Designing a minibinder against a YCII-related domain-containing protein

The target is a YCII-related domain-containing protein from the Terrabacteria group.

Target sequence: MQFDRFTITLLVLRPDAPELDEAAADALQDAHMAHLADLHEAGHLLAAGPLLGDPDRRFRGLSILNVDPERARALKEDDPAVRAGLYTIEAYPWIVPGGAMAFSPARFPRSMADARSVSSTDGREE

Starting binder sequence: SQELKNFVILVSYKIKSKKGKYVSDKQTFYVAAENLEDAEALAEFIKNALEKQGAVKMKITVEELN

Folding the sequences together gives this model.
Amino acid sequence: MQFDRFTITLLVLRPDAPELDEAAADALQDAHMAHLADLHEAGHLLAAGPLLGDPDRRFRGLSILNVDPERARALKEDDPAVRAGLYTIEAYPWIVPGGAMAFSPARFPRSMADARSVSSTDGREE
Amino acid sequence: SQELKNFVILVSYKIKSKKGKYVSDKQTFYVAAENLEDAEALAEFIKNALEKQGAVKMKITVEELN
Repeated sequence: MQFDRFTITLLVLRPDAPELDEAAADALQDAHMAHLADLHEAGHLLAAGPLLGDPDRRFRGLSILNVDPERARALKEDDPAVRAGLYTIEAYPWIVPGGAMAFSPARFPRSMADARSVSSTDGREE
Repeated sequence: SQELKNFVILVSYKIKSKKGKYVSDKQTFYVAAENLEDAEALAEFIKNALEKQGAVKMKITVEELN
């Protein structure tokens, strides 16, 4: 049996995380999105998303990368949200049967405005 | 099916910190769904999950990626 190896990274909310107002949260989200898009375009980041349901709201995000945990941690340390003092990084190897996972190649938007770029032509649907 | 479309769900809200002050937070979900209706159903699930944790003044948008 073949195995595929990935790295799971977690964003863990720091106890001393800054309390952001709306403008700061907007700016940081845009910077965070751009960083994820960079990692995806470089071929390192395969998937990312928020974690929901943690009653303590400590575990805030999960990413899947195709590099080893030491490399994944180094890449994630450059995340603007990590550098701003919101999160620390945990990284773990994740091993699955070969071919068990498929990841969408769809681009990651680089900002909230980039995500909102939709056609204004009336009447057209996909 | 491999005929899925790609969406992003943008979420903003306020929520109480451990100190009891409301702070702003934002999250971005990268999702694949068959159509906008399915992506909006997922957005509703996300809204409900965050409201259970005390999120207020929530804004959610669902955008298809082209």

Every structure and binding effect described here is computed, not measured.

Step 1. With Lys5Arg and Tyr30Lys in the starting binder, our first template, is binding stronger or weaker? Prediction: Weaker, and the binder's placement becomes uncertain. Lys5 has no steady target contact, but Tyr30, on the binder's second strand, rests against target Leu36, Ala48, Phe108 and Pro109. A charged lysine probably suits this nonpolar patch less well than an aromatic ring, though the two changes are not tested separately.

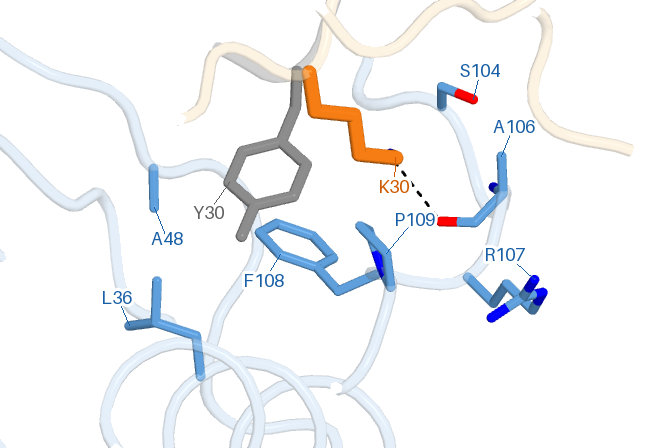
Tyr30Lys near target Leu36, Ala48, Phe108 and Pro109, with the old side chain gray, the new one orange and target residues blue. These views use one predicted model apiece and draw its polar contacts as dashes; the text follows the consensus of the predictions, so the two can differ.

Step 2. Gain, loss or no change from Val23Ile, Asp25Val and Phe29Tyr? Prediction: A large loss, with no reliable binding arrangement. In the template's second strand, Val23 touches target Glu19, Asp25 forms salt bridges with target Arg57 and Arg60, and Phe29 lies against target Pro50 and Leu52. Valine cannot pair with the arginines, a plausible cost, but the other changes may contribute.

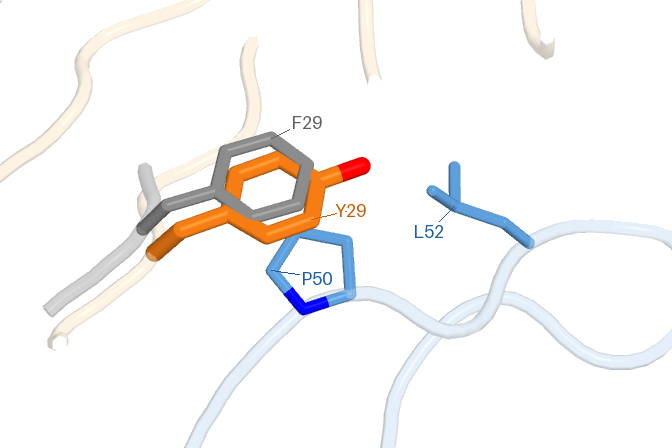
Phe29Tyr beside target Pro50 and Leu52.

Step 3. Is Glu63Arg favourable or unfavourable for binding? Prediction: Unfavourable. On the binder's third strand, both side chains lie against target Ala115 and Arg116, and arginine adds a hydrogen bond to the latter's backbone. However, binder Ser24 loses its hydrogen bond to target Glu22, and binder Tyr30 loses contact with target Leu36. A positive charge beside the target's arginine may also cost more than the new bond returns.

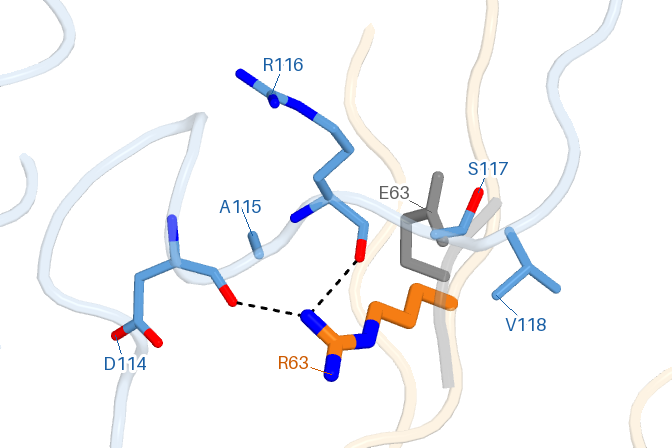
Glu63Arg beside target Ala115 and Arg116.

Step 4. Should we expect Phe29Met, Gln53Glu and Glu64Ala to leave binding intact, or change it? Prediction: Change it, much for the worse, leaving no dependable model of the complex. The template's Gln53, on its helix, touches target Arg57 and hydrogen-bonds to the backbone of target Asp54; Glu64 has no steady contact. Glutamate lacks glutamine's hydrogen-bond donor, and methionine removes the ring at 29. Either could matter.

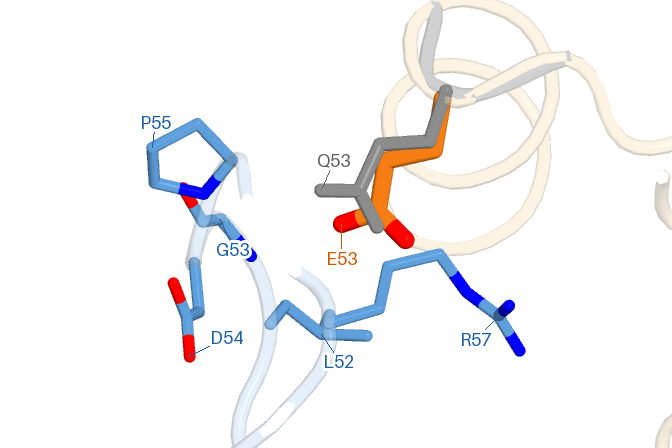
Gln53Glu near target Asp54 and Arg57, with the variant laid onto the template's pose.

Step 5. How is the thermodynamic favourability of binding affected by Tyr13Phe, Phe29Met and Gln53Ser? Prediction: It goes down sharply, and the binder finds no convincing position. The template's Tyr13 only grazes target Arg57 and Arg60. Serine at 53 may be too short to reach the backbone of target Asp54. Like step 4, this variant alters both 29 and 53, so their effects remain entangled.

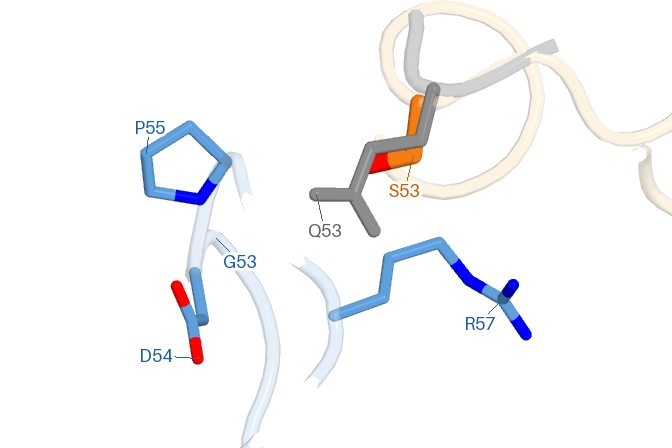
Gln53Ser near target Asp54 and Arg57, with the variant overlaid on the template's pose.

Step 6. What do Val23Lys, Phe29Leu and Glu63Ile do to the interaction with the target? Prediction: They loosen it greatly, and the new contacts cannot be read with confidence. Lysine at 23 might seem a good partner for target Glu19, but the variant also gives up the ring against target Pro50 and Leu52 and the acid near target Arg116. No single change can be blamed.

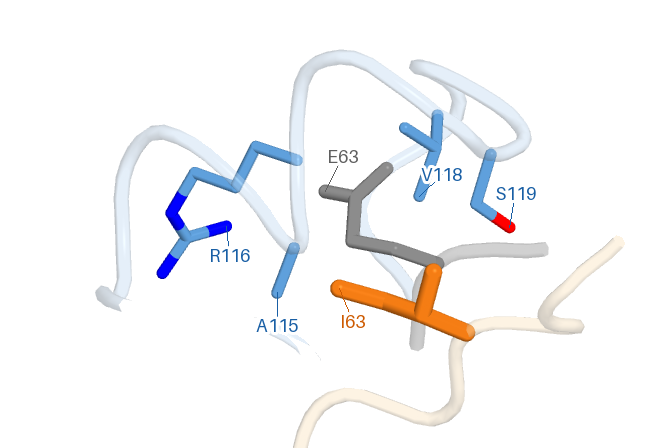
Glu63Ile near target Ala115 and Arg116.

Step 7. Pick the word for binding after Lys5Pro, Asp25Ser and Glu63Ala: stronger or weaker? Prediction: Far weaker, with no trustworthy placement. Serine cannot keep Asp25's salt bridges to target Arg57 and Arg60, and alanine offers less surface to target Ala115 and Arg116. Although position 5 makes no steady contact, proline could disturb the binder's first strand by removing a backbone hydrogen-bond donor.

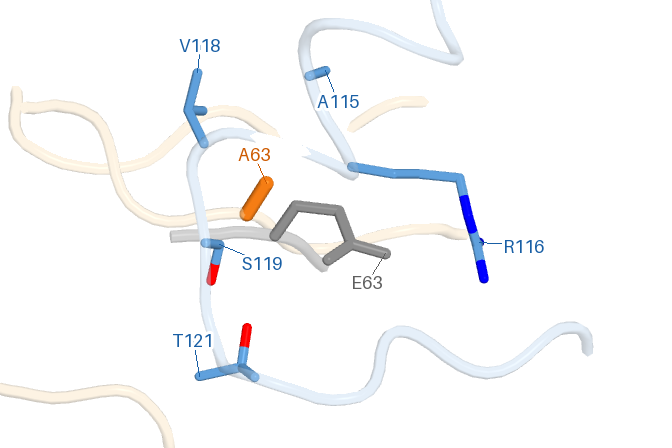
Glu63Ala near target Ala115 and Arg116.

Step 8. Gain, loss or no change from Asn6His and Phe29His? Prediction: A large gain, and this variant becomes the template. On the first strand, His6 keeps asparagine's hydrogen bond to target Ser104 and contact with target Ala106. His29 keeps a flat ring against target Pro50 and Leu52. Elsewhere, binder Lys21 now touches target Glu19, while binder Leu10 loses target Arg116. Such similar contacts do not explain the gain or show which histidine supplies it.

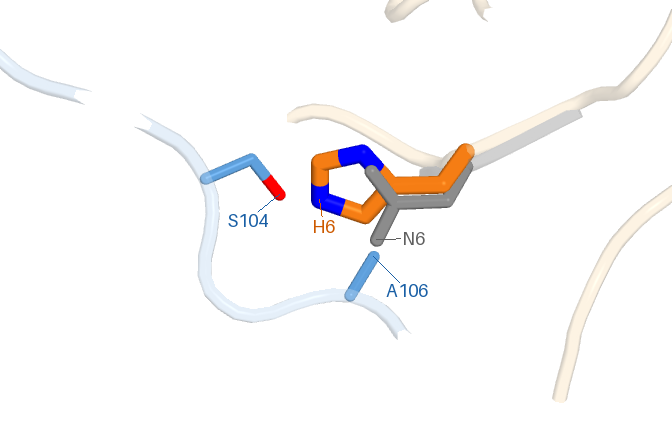
Asn6His beside target Ser104 and Ala106.

Step 9. Is Thr28Leu favourable or unfavourable for binding? Prediction: Strongly unfavourable. Thr28, on the binder's second strand, hydrogen-bonds to target Gln29; leucine trades this for contact with target Met33. The backbone hydrogen bond between binder Ser24 and target Leu20 also disappears, as do the contacts of binder Val8 with target Ala115 and binder Lys21 with target Glu19. The small polar side chain seems to help seat the whole strand.

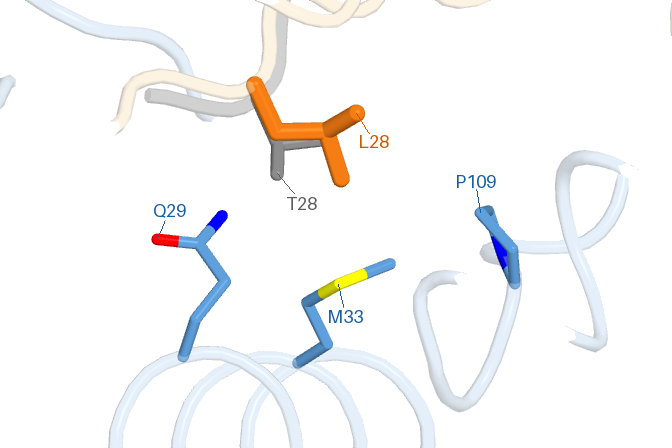
Thr28Leu near target Gln29 and Met33.

Step 10. Should we expect Ala49Tyr and Gln53Asp to leave binding intact, or change it? Prediction: Change it, for the worse. Both sit on the binder's helix. Tyr49 keeps alanine's contact with target Leu52 and adds target Gly53. Asp53 still touches target Arg57, but loses target Gly53 and the hydrogen bond to target Asp54's backbone. That missing bond is a plausible cause, though tyrosine's bulk may also count.

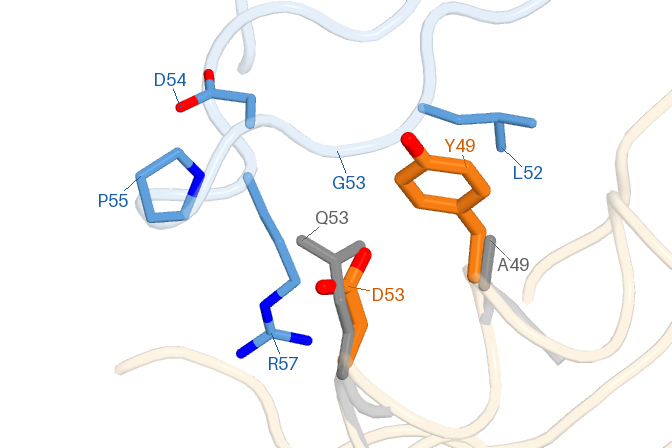
Ala49Tyr and Gln53Asp along target Leu52, Gly53, Asp54 and Arg57.

Step 11. How is the thermodynamic favourability of binding affected by Ser17Leu? Prediction: It goes down. Ser17, on the binder's first strand, both touches and hydrogen-bonds to target Glu19. Leucine keeps only the touch, and a new hydrogen bond from binder Tyr13 to target Arg60 does not make up the difference. The target's carboxylate apparently prefers a hydroxyl to a nonpolar neighbour.

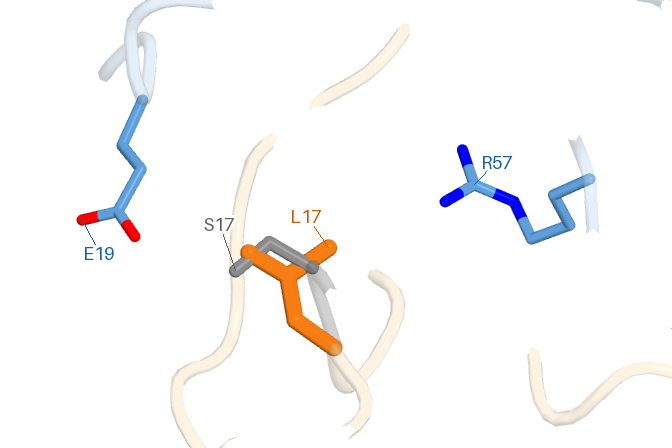
Ser17Leu near target Glu19 and Arg57.

Step 12. What does Lys26Arg do to the interaction with the target? Prediction: It tightens the interaction, giving a new template. This second-strand position faces a target helix. Arginine keeps lysine's salt bridge to target Asp26 and its contacts with target Ala25 and Gln29, and adds a hydrogen bond to target Glu22's backbone. Binder Lys14 gains a salt bridge to that same glutamate, and binder Leu10 regains target Arg116. Arginine's broad charged tip probably serves several partners better than lysine's single amine.

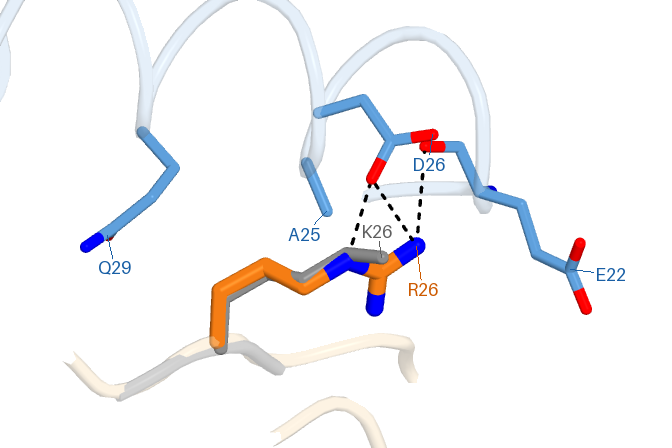
Lys26Arg among target Glu22, Ala25, Asp26 and Gln29.

Step 13. With Arg26Ser, is binding stronger or weaker? Prediction: Much weaker. Serine touches only target Gln29, giving up the salt bridge to target Asp26, the hydrogen bond to target Glu22 and contact with target Ala25. Binder Lys14 also loses target Glu22, and binder Val8 loses target Ala115. Together with step 12, this suggests that the acidic helix calls for both reach and positive charge.

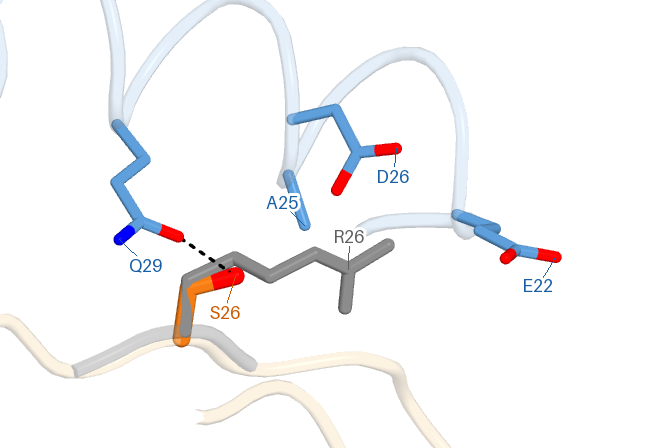
Arg26Ser facing target Glu22, Ala25, Asp26 and Gln29.

Step 14. Gain, loss or no change from Lys14Arg and Gln27Arg? Prediction: A large loss, and the binding arrangement is left in doubt. In the template, Lys14 pairs with target Glu22 and Gln27 rests on target Pro50. Arginine preserves the charge at 14 but introduces one at 27, near target Arg60. Repulsion or crowding there is possible, though neither change is isolated.

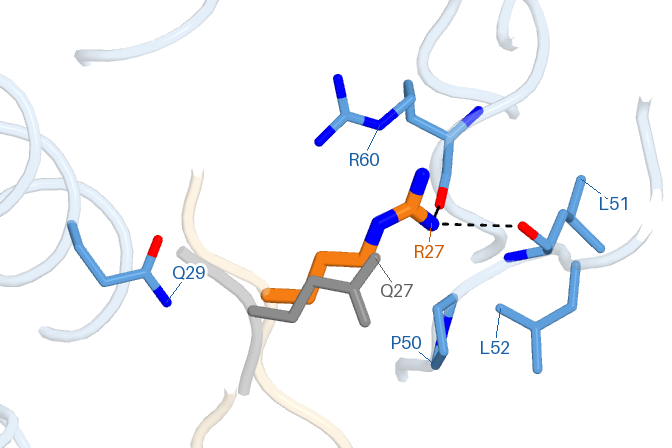
Gln27Arg near target Pro50 and Arg60.

Step 15. Are Ser24Met, His29Lys and Glu64Asp together favourable or unfavourable for binding? Prediction: Very unfavourable, with no credible bound position. The template's Ser24 sits against target Asp21 and Glu22, hydrogen-bonding to the backbones of target Leu20 and Glu22. Methionine may crowd this close approach, while lysine at 29 replaces a ring with a flexible charged chain beside target Pro50 and Leu52. Glu64 has no steady contact to lose.

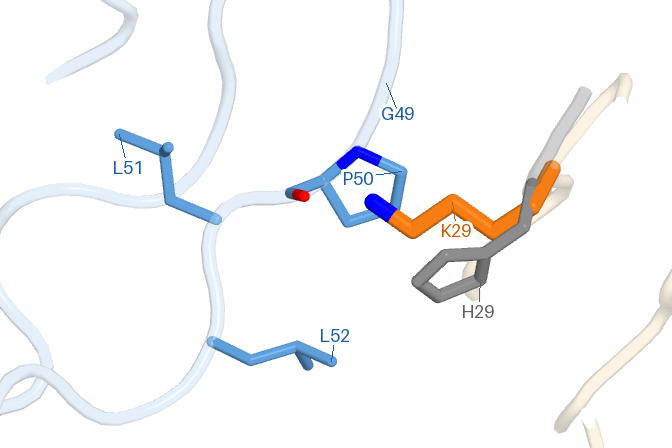
His29Lys near target Pro50 and Leu52, with the variant laid onto the template's pose.

Step 16. Should we expect Lys18Leu, Ser24Leu and Leu50Lys to leave binding intact, or change it? Prediction: Change it, greatly for the worse, and the placement is again unreliable. Lys18, in a binder loop, has no steady target contact. Leucine at 24 may be too bulky, like methionine, and lysine at 50 puts a charge where the binder's helix makes a nonpolar contact with target Leu52. Their shares are unknown.

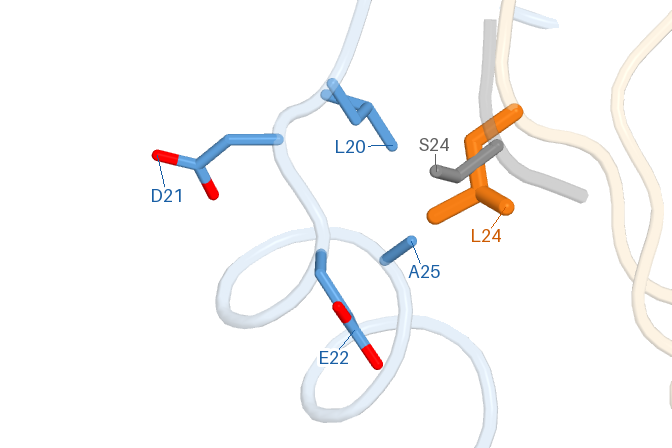
Ser24Leu beside target Leu20, Asp21 and Glu22.

Step 17. How is the thermodynamic favourability of binding affected by Glu63Lys? Prediction: It goes down. Lysine still touches target Arg116 but loses target Ala115, while binder His6 gains some packing against target Ser104. Both positive replacements tested alone at 63 fare worse than glutamate. This suggests an unwelcome charge near the target's arginine, even though Glu63 forms no salt bridge with it.

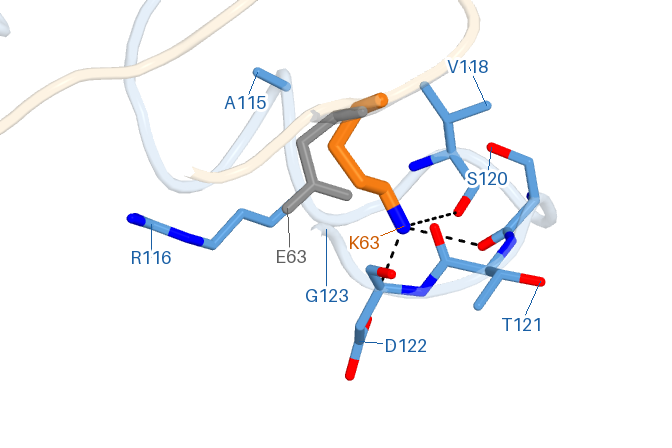
Glu63Lys near target Ala115 and Arg116.

Step 18. What do Lys19Arg, Ser24Ala and Thr61Glu do to the interaction with the target? Prediction: They tighten it, and all three are kept. In the binder's loop, Lys19 only brushes target Glu19; arginine forms a salt bridge with it and hydrogen-bonds to the backbones of target Pro15 and Ala17. On the third strand, Glu61 turns threonine's glancing contact with target Arg116 into a salt bridge. Ala24 loses serine's hydrogen bond to target Glu22 but keeps the backbone bond to target Leu20, and binder Arg26 gains a salt bridge to target Glu22. The new charge pairs probably help, but no change can be credited alone.

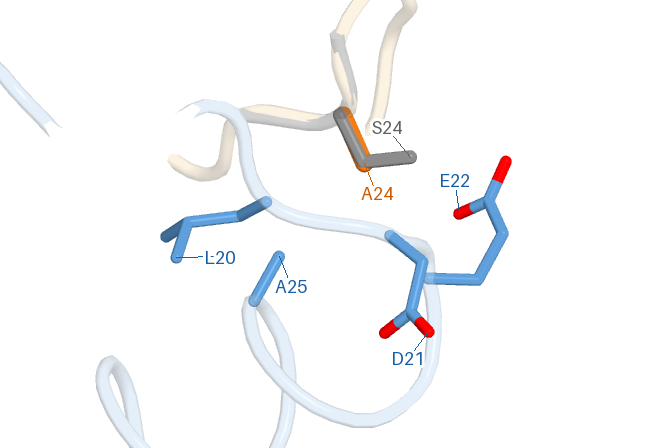
Ser24Ala beside target Leu20, Asp21 and Glu22.

The best design overall comes from step 18 and carries Asn6His, Lys19Arg, Ser24Ala, Lys26Arg, Phe29His and Thr61Glu. It has a confidently modelled interface and is predicted to bind far better than the starting design.

Final binder sequence: SQELKHFVILVSYKIKSKRGKYVADRQTHYVAAENLEDAEALAEFIKNALEKQGAVKMKIEVEELN

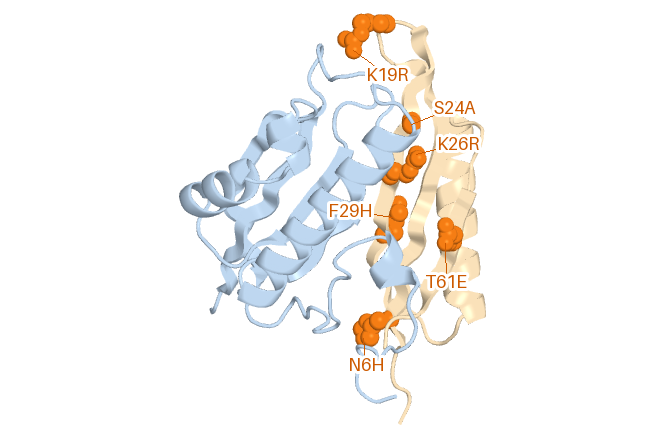
The final complex, with the target pale blue, the binder pale orange and side chains that differ from the start shown as orange spheres.

What does this target want? The predictions favour a binder whose second strand carries much of the interface, with charges matched to each patch. The clearest evidence, from single changes, favours arginine at binder position 26 against target Glu22 and Asp26, threonine at 28 for target Gln29, serine at 17 for target Glu19, and glutamate at 63 near target Arg116.

Combined changes give more tentative support to rings at binder positions 29 and 30: histidine against target Pro50 and Leu52, and tyrosine against the nonpolar patch around target Phe108. They also favour histidine at 6, arginine at 19, a small residue at 24 where the backbones meet, acids at 25 and 61 facing target arginines, and glutamine at 53 to reach the target's backbone. Binder Val8, Leu10, Leu50 and Leu65 supply further nonpolar packing in the final model.

The predictions argue against positive charge at binder position 63, a short neutral side chain at 26 and, less certainly, bulk at 24. They also discourage trading the hydrogen bonds at 17 and 28 for leucine's nonpolar contact.